User: The target is a DUF835 domain-containing protein from unclassified Theionarchaea.

Target sequence: MISDIMVTTLLKRGFKFMPFAVQKKNELEAGTAYIVKEEKPYECYKAFLELSSQRSGLIITRIHPHRVKKRFGISSKILWLSTVETKNTIEPTQLSKLAFIISHFVKDNKGSTILLDGLEYLILQNDFETVLKFVYSVADYISLHNAILLLPLSPKILSNAQIKMLERELEPY

Starting antibody Fv, numbered sequentially along each chain: VH: QVQLQQSGAELVRPGTSVKVSCKASGYPRTLSYLEWIKQRPGQGLEWIGVIRPDSNDTNYNEKFRVKATLTADKSSSTAYMQLSSLTSDDSAVYFCARRRHRYWGQGTLVTVSA VL: DIVMTQAAPSVPVTPGESVSISCRSSKSLVRYNGFSNLFWFLQRPGQSPQVLIYRNRLRASGVPDRFSGSGSGTAFTLRISRVEAEDVGVYYCMQTLEEPYTFGSGTRLEIK

The two are predicted to dock like this:
């Protein structure tokens, strides 16, 4: 269902999308955090769905959870980055709490996949240096528990120097 | 899995230049950062610099900034290091390695002899 | 530049026993969560270096658990328990806190 909806939507929008063979080889390395540079996080969500078909996944996103579930048919846990107080919401300034949640998720679910969507929002609500330290800390836990982190980012939002600082700990996708 | 295959041994004269290559395979979408390391016979390891192949952005150890030039050809997944104005001090094995040094190439021996 | 010091150029060992190899840095290599910006490599005769330990705590894929890293700040130790003949080679530490990355001078493990 999820794959069918996603592929059908892409084809109906006039995408020239070549269907691959049933099994795509996953070349992503366990214990690695990836920066996915793109204007919209389409490749990042696609990679997450592929990886999370066989392993646990956690999405942290600015997108309302109902919209994420509807569009992708995801059964993975979703944390909503928002100031709206709900059971599954985390405020963008609560970086220590977010790091704690991620670290425990990857500890309890070895080999899991984390999608952290909304880096630009976190930077806006905090500052670059604070978010950079947060990202470095998360990358350590990703490595410790052989998880994968996918971190979409629009390259136009940050300077080349800021992107280089992120790429000290994040592999280009 | 990521593999790095380096070009073969070079025997060159002082004052000339040499260009060694490092071909990468097994990357998912884009080439990761590649680093170059020098090892003189019986001596330790020296970091020369790093290149980001997609942009050709580089950073060098200041000791090597004039000696070495790093380039990359994205279409062939190959990184290059050119060493200029060769002297006997440049005789060494040169390694390429993926950033974080998880995968090293097999090394390229460069011998500078009159 | 950060200076990495391996004071012992060689250490002898009897097969089956344990050995420790020391490395010091001129600057703290602390990173977050108890990790350090430090690698350990083994270079066997005629081979390229291979990663043993990264962030001073994490074993690279395929590295047996008899290899372990300890220490933090400016002092680091690689411990090898139940040493085997194939562990012979030169062990290097390397810092990755800041460029240029720098290596220790190496410690050769020798069978008695």
């Amino acid at each position: 269902m999820i794959s069918d909806i996603m592929v059908t939507t892409l084809l109906k929008r006039g995408f020239k999308f070549m269907p691959f063979a049933v099994q795509k080889k996953n070349e992503l390395e366990a214990g690695t955090a990836y920066i996915v540079k793109e204007e919209k996080p389409y490749e990042c969500y696609k990679a997450f769905l592929e990886l999370s078909s066989q392993r646990s996944g956690l999405i942290i996103t600015r997108i309302h959870p109902h919209r994420v579930k509807k569009r992708f048919g995801i059964s993975s846990k979703i944390l909503w980055l928002s100031t709206v107080e709900t059971k599954n919401t985390i405020e963008p300034t609560q970086l220590s709490k977010l790091a704690f949640i991620i670290s425990h998720f990857v500890k309890d679910n070895k080999g899991s996949t984390i999608l952290l969507d909304g880096l630009e929002y976190l930077i806006l609500q905090n500052d670059f240096e604070t978010v950079l330290k947060f990202v470095y800390s998360v990358a350590d836990y990703i490595s410790l528990h052989n998880a994968i982190l996918l971190l979409p980012l629009s390259p136009k939002i940050l300077s080349n120097a800021q992107i280089k600082m992120l790429e000290r700990e994040l592999e280009p996708y | 899995q990521v593999q790095l295959q380096q070009s073969g041994a070079e025997l060159v004269r002082p004052g000339t230049s040499v260009k060694v290559s490092c071909k990468a395979s097994g990357y998912p979408r884009t080439l990761s950062y590649l680093e170059w390391i020098k090892q003189r016979p019986g001596q330790g390891l020296e970091w020369i610099g790093v290149i980001r192949p997609d942009s050709n952005d580089t950073n060098y150890n200041e000791k090597f900034r004039v000696k070495a030039t790093l380039t990359a050809d994205k279409s062939s997944s190959t990184a290059y290091m050119q060493l200029s104005s060769l002297t006997s001090d440049d005789s060494a094995v040169y390694f390429c390695a993926r950033r974080r040094h998880r995968y090293w190439g097999q090394g390229t021996l460069v011998t500078v002899s009159a | 530049d950060i200076v990495m010091t391996q004071a012992a150029p060689s250490v002898p060992v009897t097969p089956g026993e344990s050995v420790s190899i020391s490395c010091r840095s001129s600057k703290s290599l602390v990173r977050y969560n108890g990790f350090s910006n430090l690698f350990w490599f083994l270079q066997r005769p005629g081979q390229s270096p291979q990663v043993l330990i990264y962030r001073n705590r994490l074993r690279a894929s395929g590295v047996p658990d008899r290899f372990s890293g300890s220490g933090s700040g400016t002092a680091f130790t690689l411990r090898i328990s139940r040493v085997e003949a194939e562990d012979v080679g030169v062990y290097y530490c390397m810092q990755t806190l800041e460029e240029p990355y720098t290596f220790g001078s190496g410690t050769r493990l020798e069978i008695k």

Model: Every structure and binding outcome here is computed, not measured.

User: Is light-chain N37→R/R57→I bad news for binding?

Model: No, predicted binding rises, and this variant becomes the current lead. Light-chain N37 has no stable contact, whereas arginine forms salt bridges with the target's D140 and E169. Position 57 makes no lasting contact either way. The new charge pairing probably drives the gain, though neither replacement is tested alone and the shifted pose loses other salt bridges.

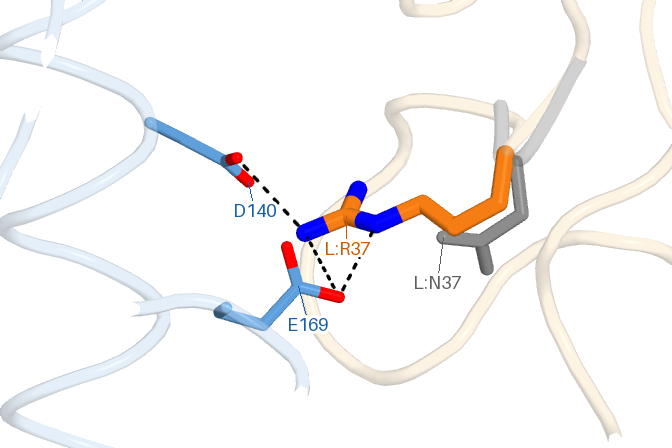
Light-chain N37→R, with the old side chain gray, the new one orange, and target D140 and E169 blue. Only one of the repeated predictions is pictured each time, with dashes for its possible hydrogen bonds; the description keeps to bonds found in a majority of the models.

User: Would heavy-chain Y103→W hurt the binder's grip?

Model: No, predicted binding holds steady, and the lead keeps tyrosine. Tryptophan still rests against target E29 but loses the hydrogen bond to it, suggesting that bond is dispensable.

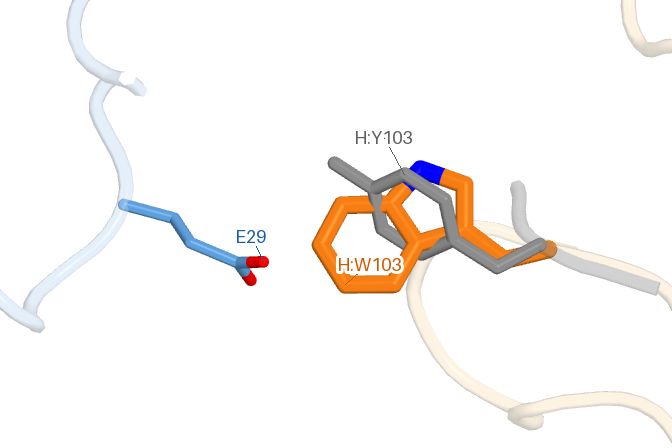
Heavy-chain Y103→W beside target E29.

User: Is heavy-chain D57→H with light-chain R31→Y expected to enhance or reduce affinity?

Model: It is expected to reduce it sharply, so the lead stands. Heavy-chain D57 pairs with target K164, while light-chain R31 pairs with target E169 and lies against Y136. Losing both salt bridges could explain the drop, but the variant has no reliable pose to inspect.

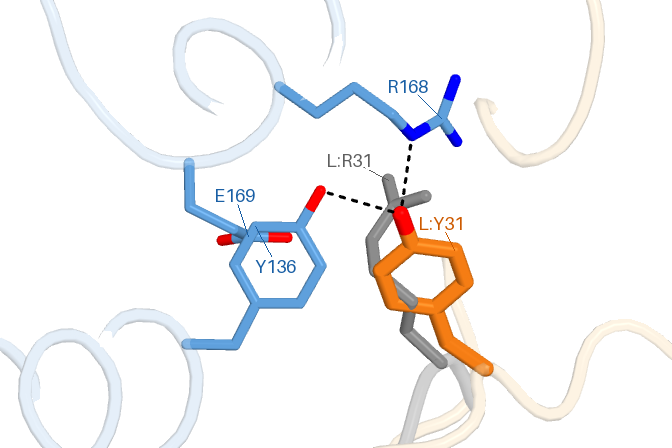
Light-chain R31→Y with target Y136, R168 and E169.

User: Which way does heavy-chain R29→K/Y103→F with light-chain Y32→M/N33→S shift affinity?

Model: Steeply downward in the prediction, so none is kept. In the lead, heavy-chain R29 pairs with target E43, and heavy-chain Y103 hydrogen-bonds to target E29. Light-chain Y32 covers target K133 and Y136, and light-chain N33 hydrogen-bonds to target D140. The variant cannot be placed confidently, leaving it unclear which contacts fail.

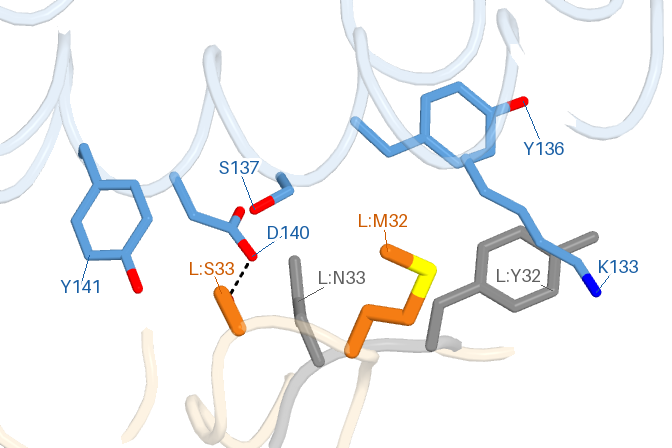
Light-chain Y32→M/N33→S near target K133, Y136 and D140.

User: Does heavy-chain T30→F with light-chain Y32→H make a better binder?

Model: No, it is predicted to be worse and is dropped. Heavy-chain position 30 loses its faint touch on target Y173. Histidine keeps tyrosine's contacts with target K133 and Y136, but the pose moves and light-chain N33 loses its bond to target D140. Either replacement could be responsible.

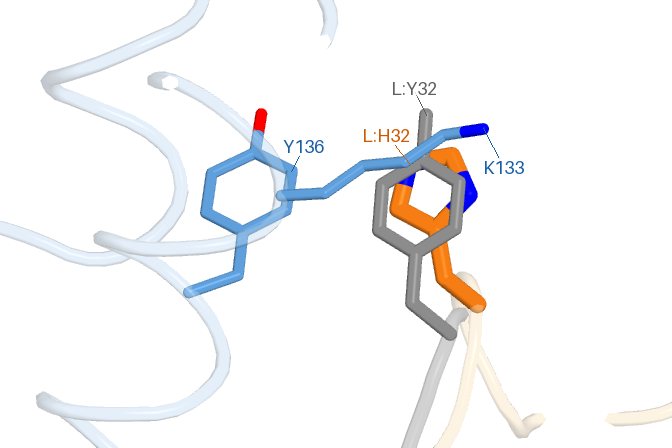
Light-chain Y32→H beside target K133 and Y136.

User: Is heavy-chain S32→G with light-chain G34→T/F35→L/Y101→F an improvement or a regression?

Model: A predicted improvement, and all four enter the current lead. Light-chain T34 lies against target Y136 and D140, where glycine offers no side chain. Light-chain L35 keeps the packing on D140 and adds a backbone hydrogen bond. Heavy-chain position 32 only grazes the target before and after, and light-chain position 101 stays out of steady contact.

The pose also adjusts, bringing heavy-chain P28 against target Y173 and letting heavy-chain R29 bond to the target backbone at K37 and Y173. A closer fit in both chains may explain the gain, but no single replacement can take the credit.

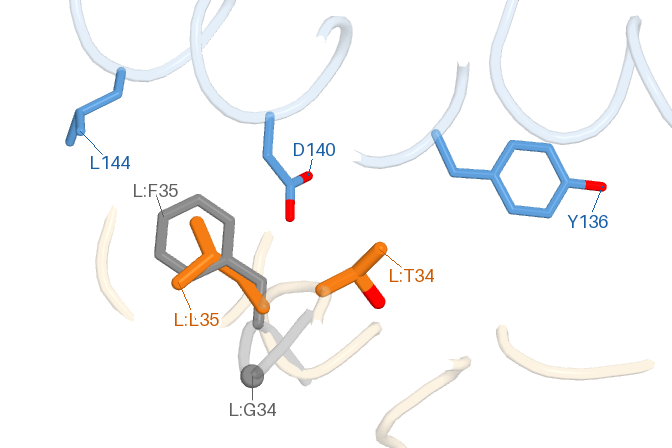
Light-chain G34→T/F35→L with target Y136, D140 and L144.

User: Is heavy-chain R99→W with light-chain R31→K/T34→I/L35→G bad news for binding?

Model: Yes, predicted binding suffers badly, and the lead is unchanged. Heavy-chain R99 only brushes target E167, but the three light-chain residues together cover target Y136 and D140. Glycine may remove packing and loosen that loop, though no trustworthy pose emerges to confirm it.

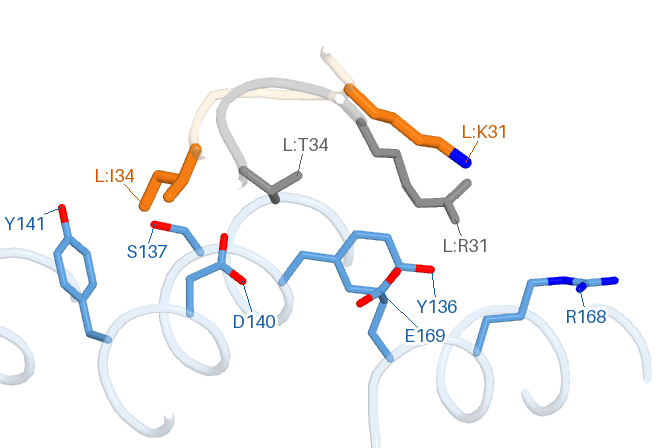
Light-chain R31→K/T34→I near target Y136, D140 and R168.

User: Would heavy-chain G32→T with light-chain R55→I weaken the grip?

Model: No, modelled binding is about the same, so the lead stays. Isoleucine gives up arginine's salt bridges to target D140 and E169 and its hydrogen bond to S143. Threonine gains packing and a hydrogen bond at target E171, which may offset that loss.

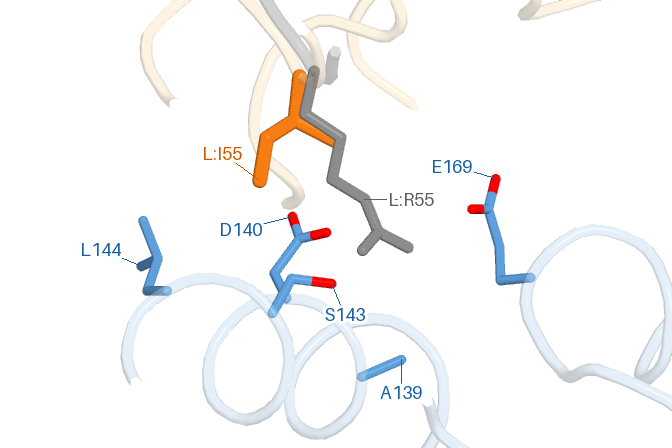
Light-chain R55→I with target D140, S143, L144 and E169.

User: Should heavy-chain R98→L with light-chain R31→I/Y54→D/L58→F enhance or reduce affinity?

Model: A reduction is expected, and the variant is set aside. The binder adopts a different pose, without heavy-chain R98's salt bridge to target E171. Light-chain I31 still meets target Y136, while light-chain D54 and F58 lie against target L144 and no longer reach S143. Making the binder less positive probably suits this acidic surface poorly.

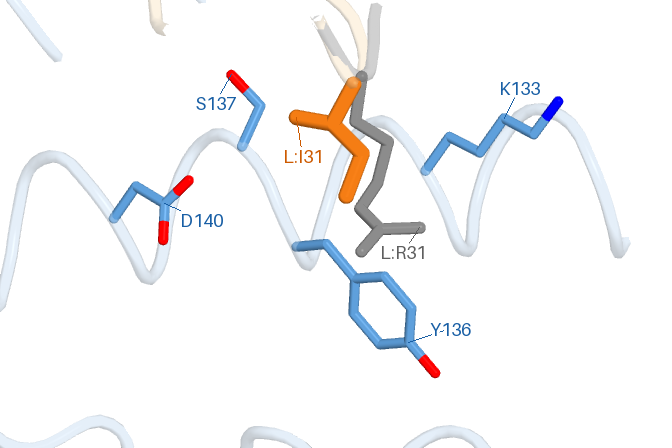
Light-chain R31→I near target Y136 and S137.

User: Predict how affinity moves with heavy-chain T30→L plus light-chain R31→Y/L35→S/Y54→S.

Model: Far downward by prediction, so none carries forward. Heavy-chain T30 hydrogen-bonds to the backbone of target Y173 and packs against that residue, and leucine does neither. Light-chain S35 barely reaches target D140, and light-chain S54 loses tyrosine's light touch on target S143. Light-chain Y31 lies against target Y136 and R168, apparently without compensating.

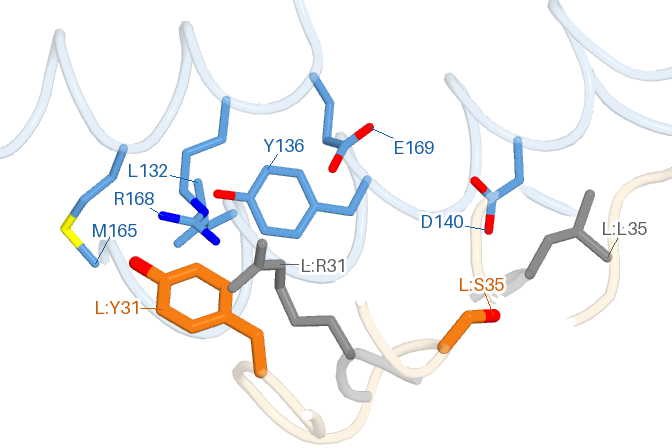
Light-chain R31→Y/L35→S with target Y136, D140 and R168.

User: Does heavy-chain G26→Q with light-chain R37→H improve the binder?

Model: No, computed binding is worse, and the lead holds. Histidine, mostly uncharged, offers a hydrogen bond to target E169 in place of arginine's salt bridges to D140 and E169. Heavy-chain position 26 loses only a glancing contact with target N26, so the missing charge seems the likelier cause, although the pose also shifts.

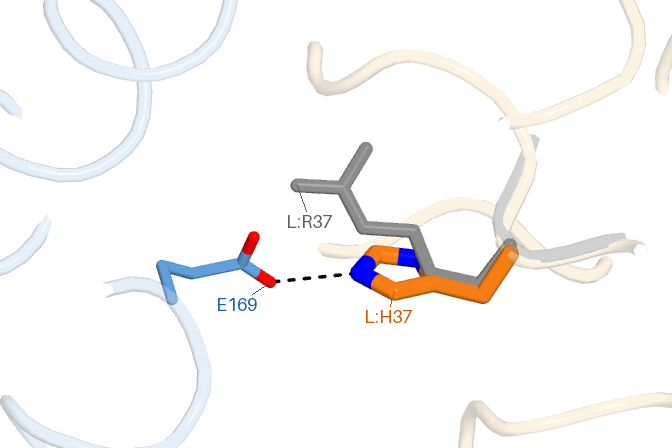
Light-chain R37→H beside target E169.

User: Is light-chain L58→V an improvement or a regression over the current lead?

Model: An improvement in predicted binding, making it the current lead. Valine keeps leucine's contacts with target S143 and L144. Light-chain R31, L35 and Y54 gain packing on target R168, L144 and S143, respectively. The shorter side chain may let its neighbours settle closer.

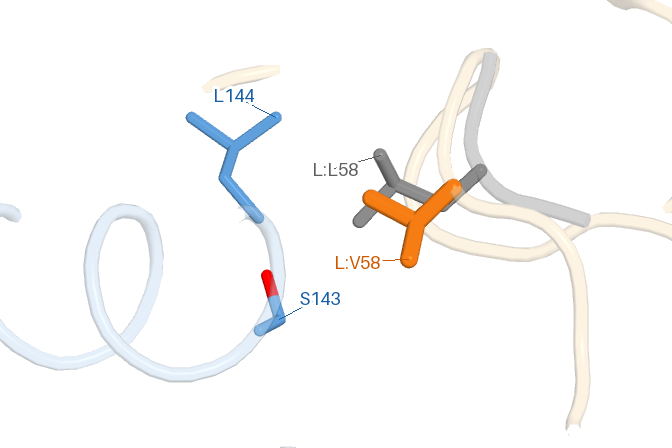
Light-chain L58→V beside target S143 and L144.

User: Does heavy-chain P28→N/D57→K with light-chain R31→Q/Y32→V spell trouble for binding?

Model: Yes, predicted binding falls a long way, and the variant is discarded. Heavy-chain N28 loses proline's packing on target L28 and Y173. Heavy-chain K57 reverses the charge that pairs with target K164. Light-chain Q31 loses the salt bridge to target E169, and light-chain V32 reaches target K133 but no longer Y136. These losses probably add up.

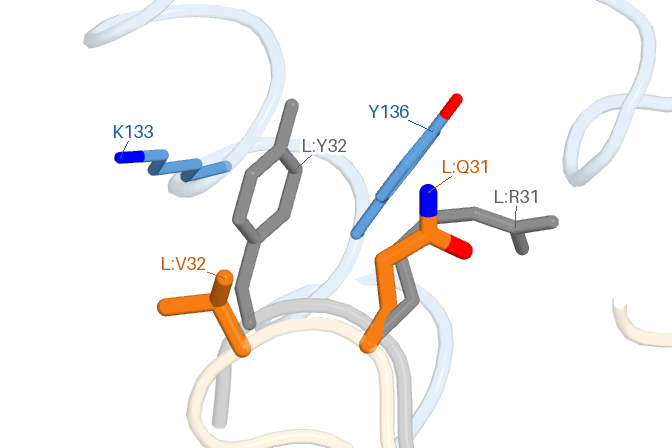
Light-chain R31→Q/Y32→V with target K133 and Y136.

User: Would heavy-chain T30→S/R52→N loosen the binder's hold?

Model: No, binding is expected to stay level, and the lead remains. Serine preserves the backbone-to-backbone bond with target Y173 and packs against P172 instead. Asparagine loses the salt bridge to target E167 but also removes a positive charge near target K37, so those effects may cancel.

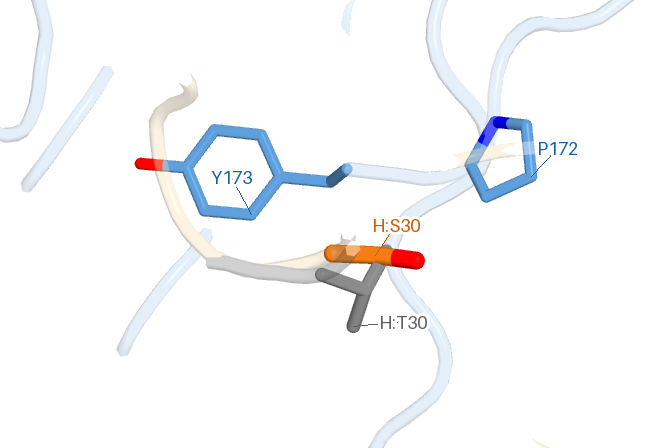
Heavy-chain T30→S beside target P172 and Y173.

User: Is heavy-chain R29→F with light-chain V58→I likely to enhance or reduce affinity?

Model: It is expected to reduce it, so neither is kept. Phenylalanine loses arginine's salt bridge to target E43, backbone bond to K37 and packing on Y173, and neighbouring contacts slip as the pose moves. Isoleucine retains valine's contacts with target S143 and L144. The arginine loss looks more important, though extra bulk at light-chain position 58 may contribute.

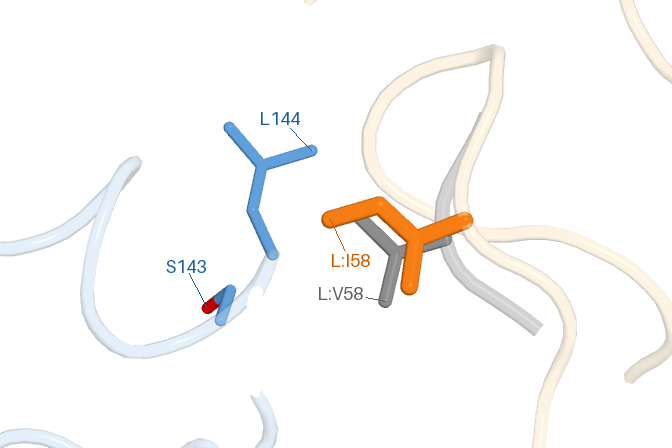
Light-chain V58→I beside target S143 and L144.

User: Which design is best overall?

Model: The one carrying heavy-chain S32→G and light-chain G34→T/F35→L/N37→R/R57→I/L58→V/Y101→F. It is predicted to bind far better than the start, with a confidently modelled interface.

Final sequence: VH: QVQLQQSGAELVRPGTSVKVSCKASGYPRTLGYLEWIKQRPGQGLEWIGVIRPDSNDTNYNEKFRVKATLTADKSSSTAYMQLSSLTSDDSAVYFCARRRHRYWGQGTLVTVSA VL: DIVMTQAAPSVPVTPGESVSISCRSSKSLVRYNTLSRLFWFLQRPGQSPQVLIYRNIVRASGVPDRFSGSGSGTAFTLRISRVEAEDVGVYYCMQTLEEPFTFGSGTRLEIK

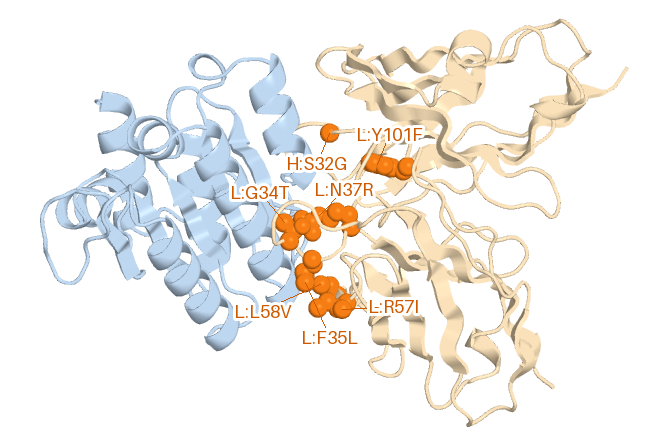
The final complex, with the target pale blue, the binder pale orange and the changed side chains as orange spheres.

User: What does this target want from a binder?

Model: The predictions favor arginines facing its acidic residues: light-chain R37 at target D140 and E169, and heavy-chain R29, R98 and R102 at target E43, E171 and E29, respectively. Target K164 calls for the opposite charge, supplied by heavy-chain D57.

They also favor close packing along the target helix from K133 to L144. On the light chain, that means arginine at 31, tyrosine at 32, threonine at 34, leucine at 35 and a compact valine at 58, the only gain traced to a single replacement. Near target Y173, they favor heavy-chain P28 and a small hydroxyl side chain at heavy-chain position 30.

Heavy-chain Y103→W appears tolerated, as do heavy-chain R52→N and light-chain R55→I in their tested pairings, so not every polar contact looks essential. The predictions argue against bulk at heavy-chain position 30, very small residues at light-chain position 35, replacing light-chain R31 or Y32, and removing the charges at light-chain 37 or heavy-chain 29, 57 and 98. Each of those warnings comes from variants with several replacements, so individual blame remains uncertain.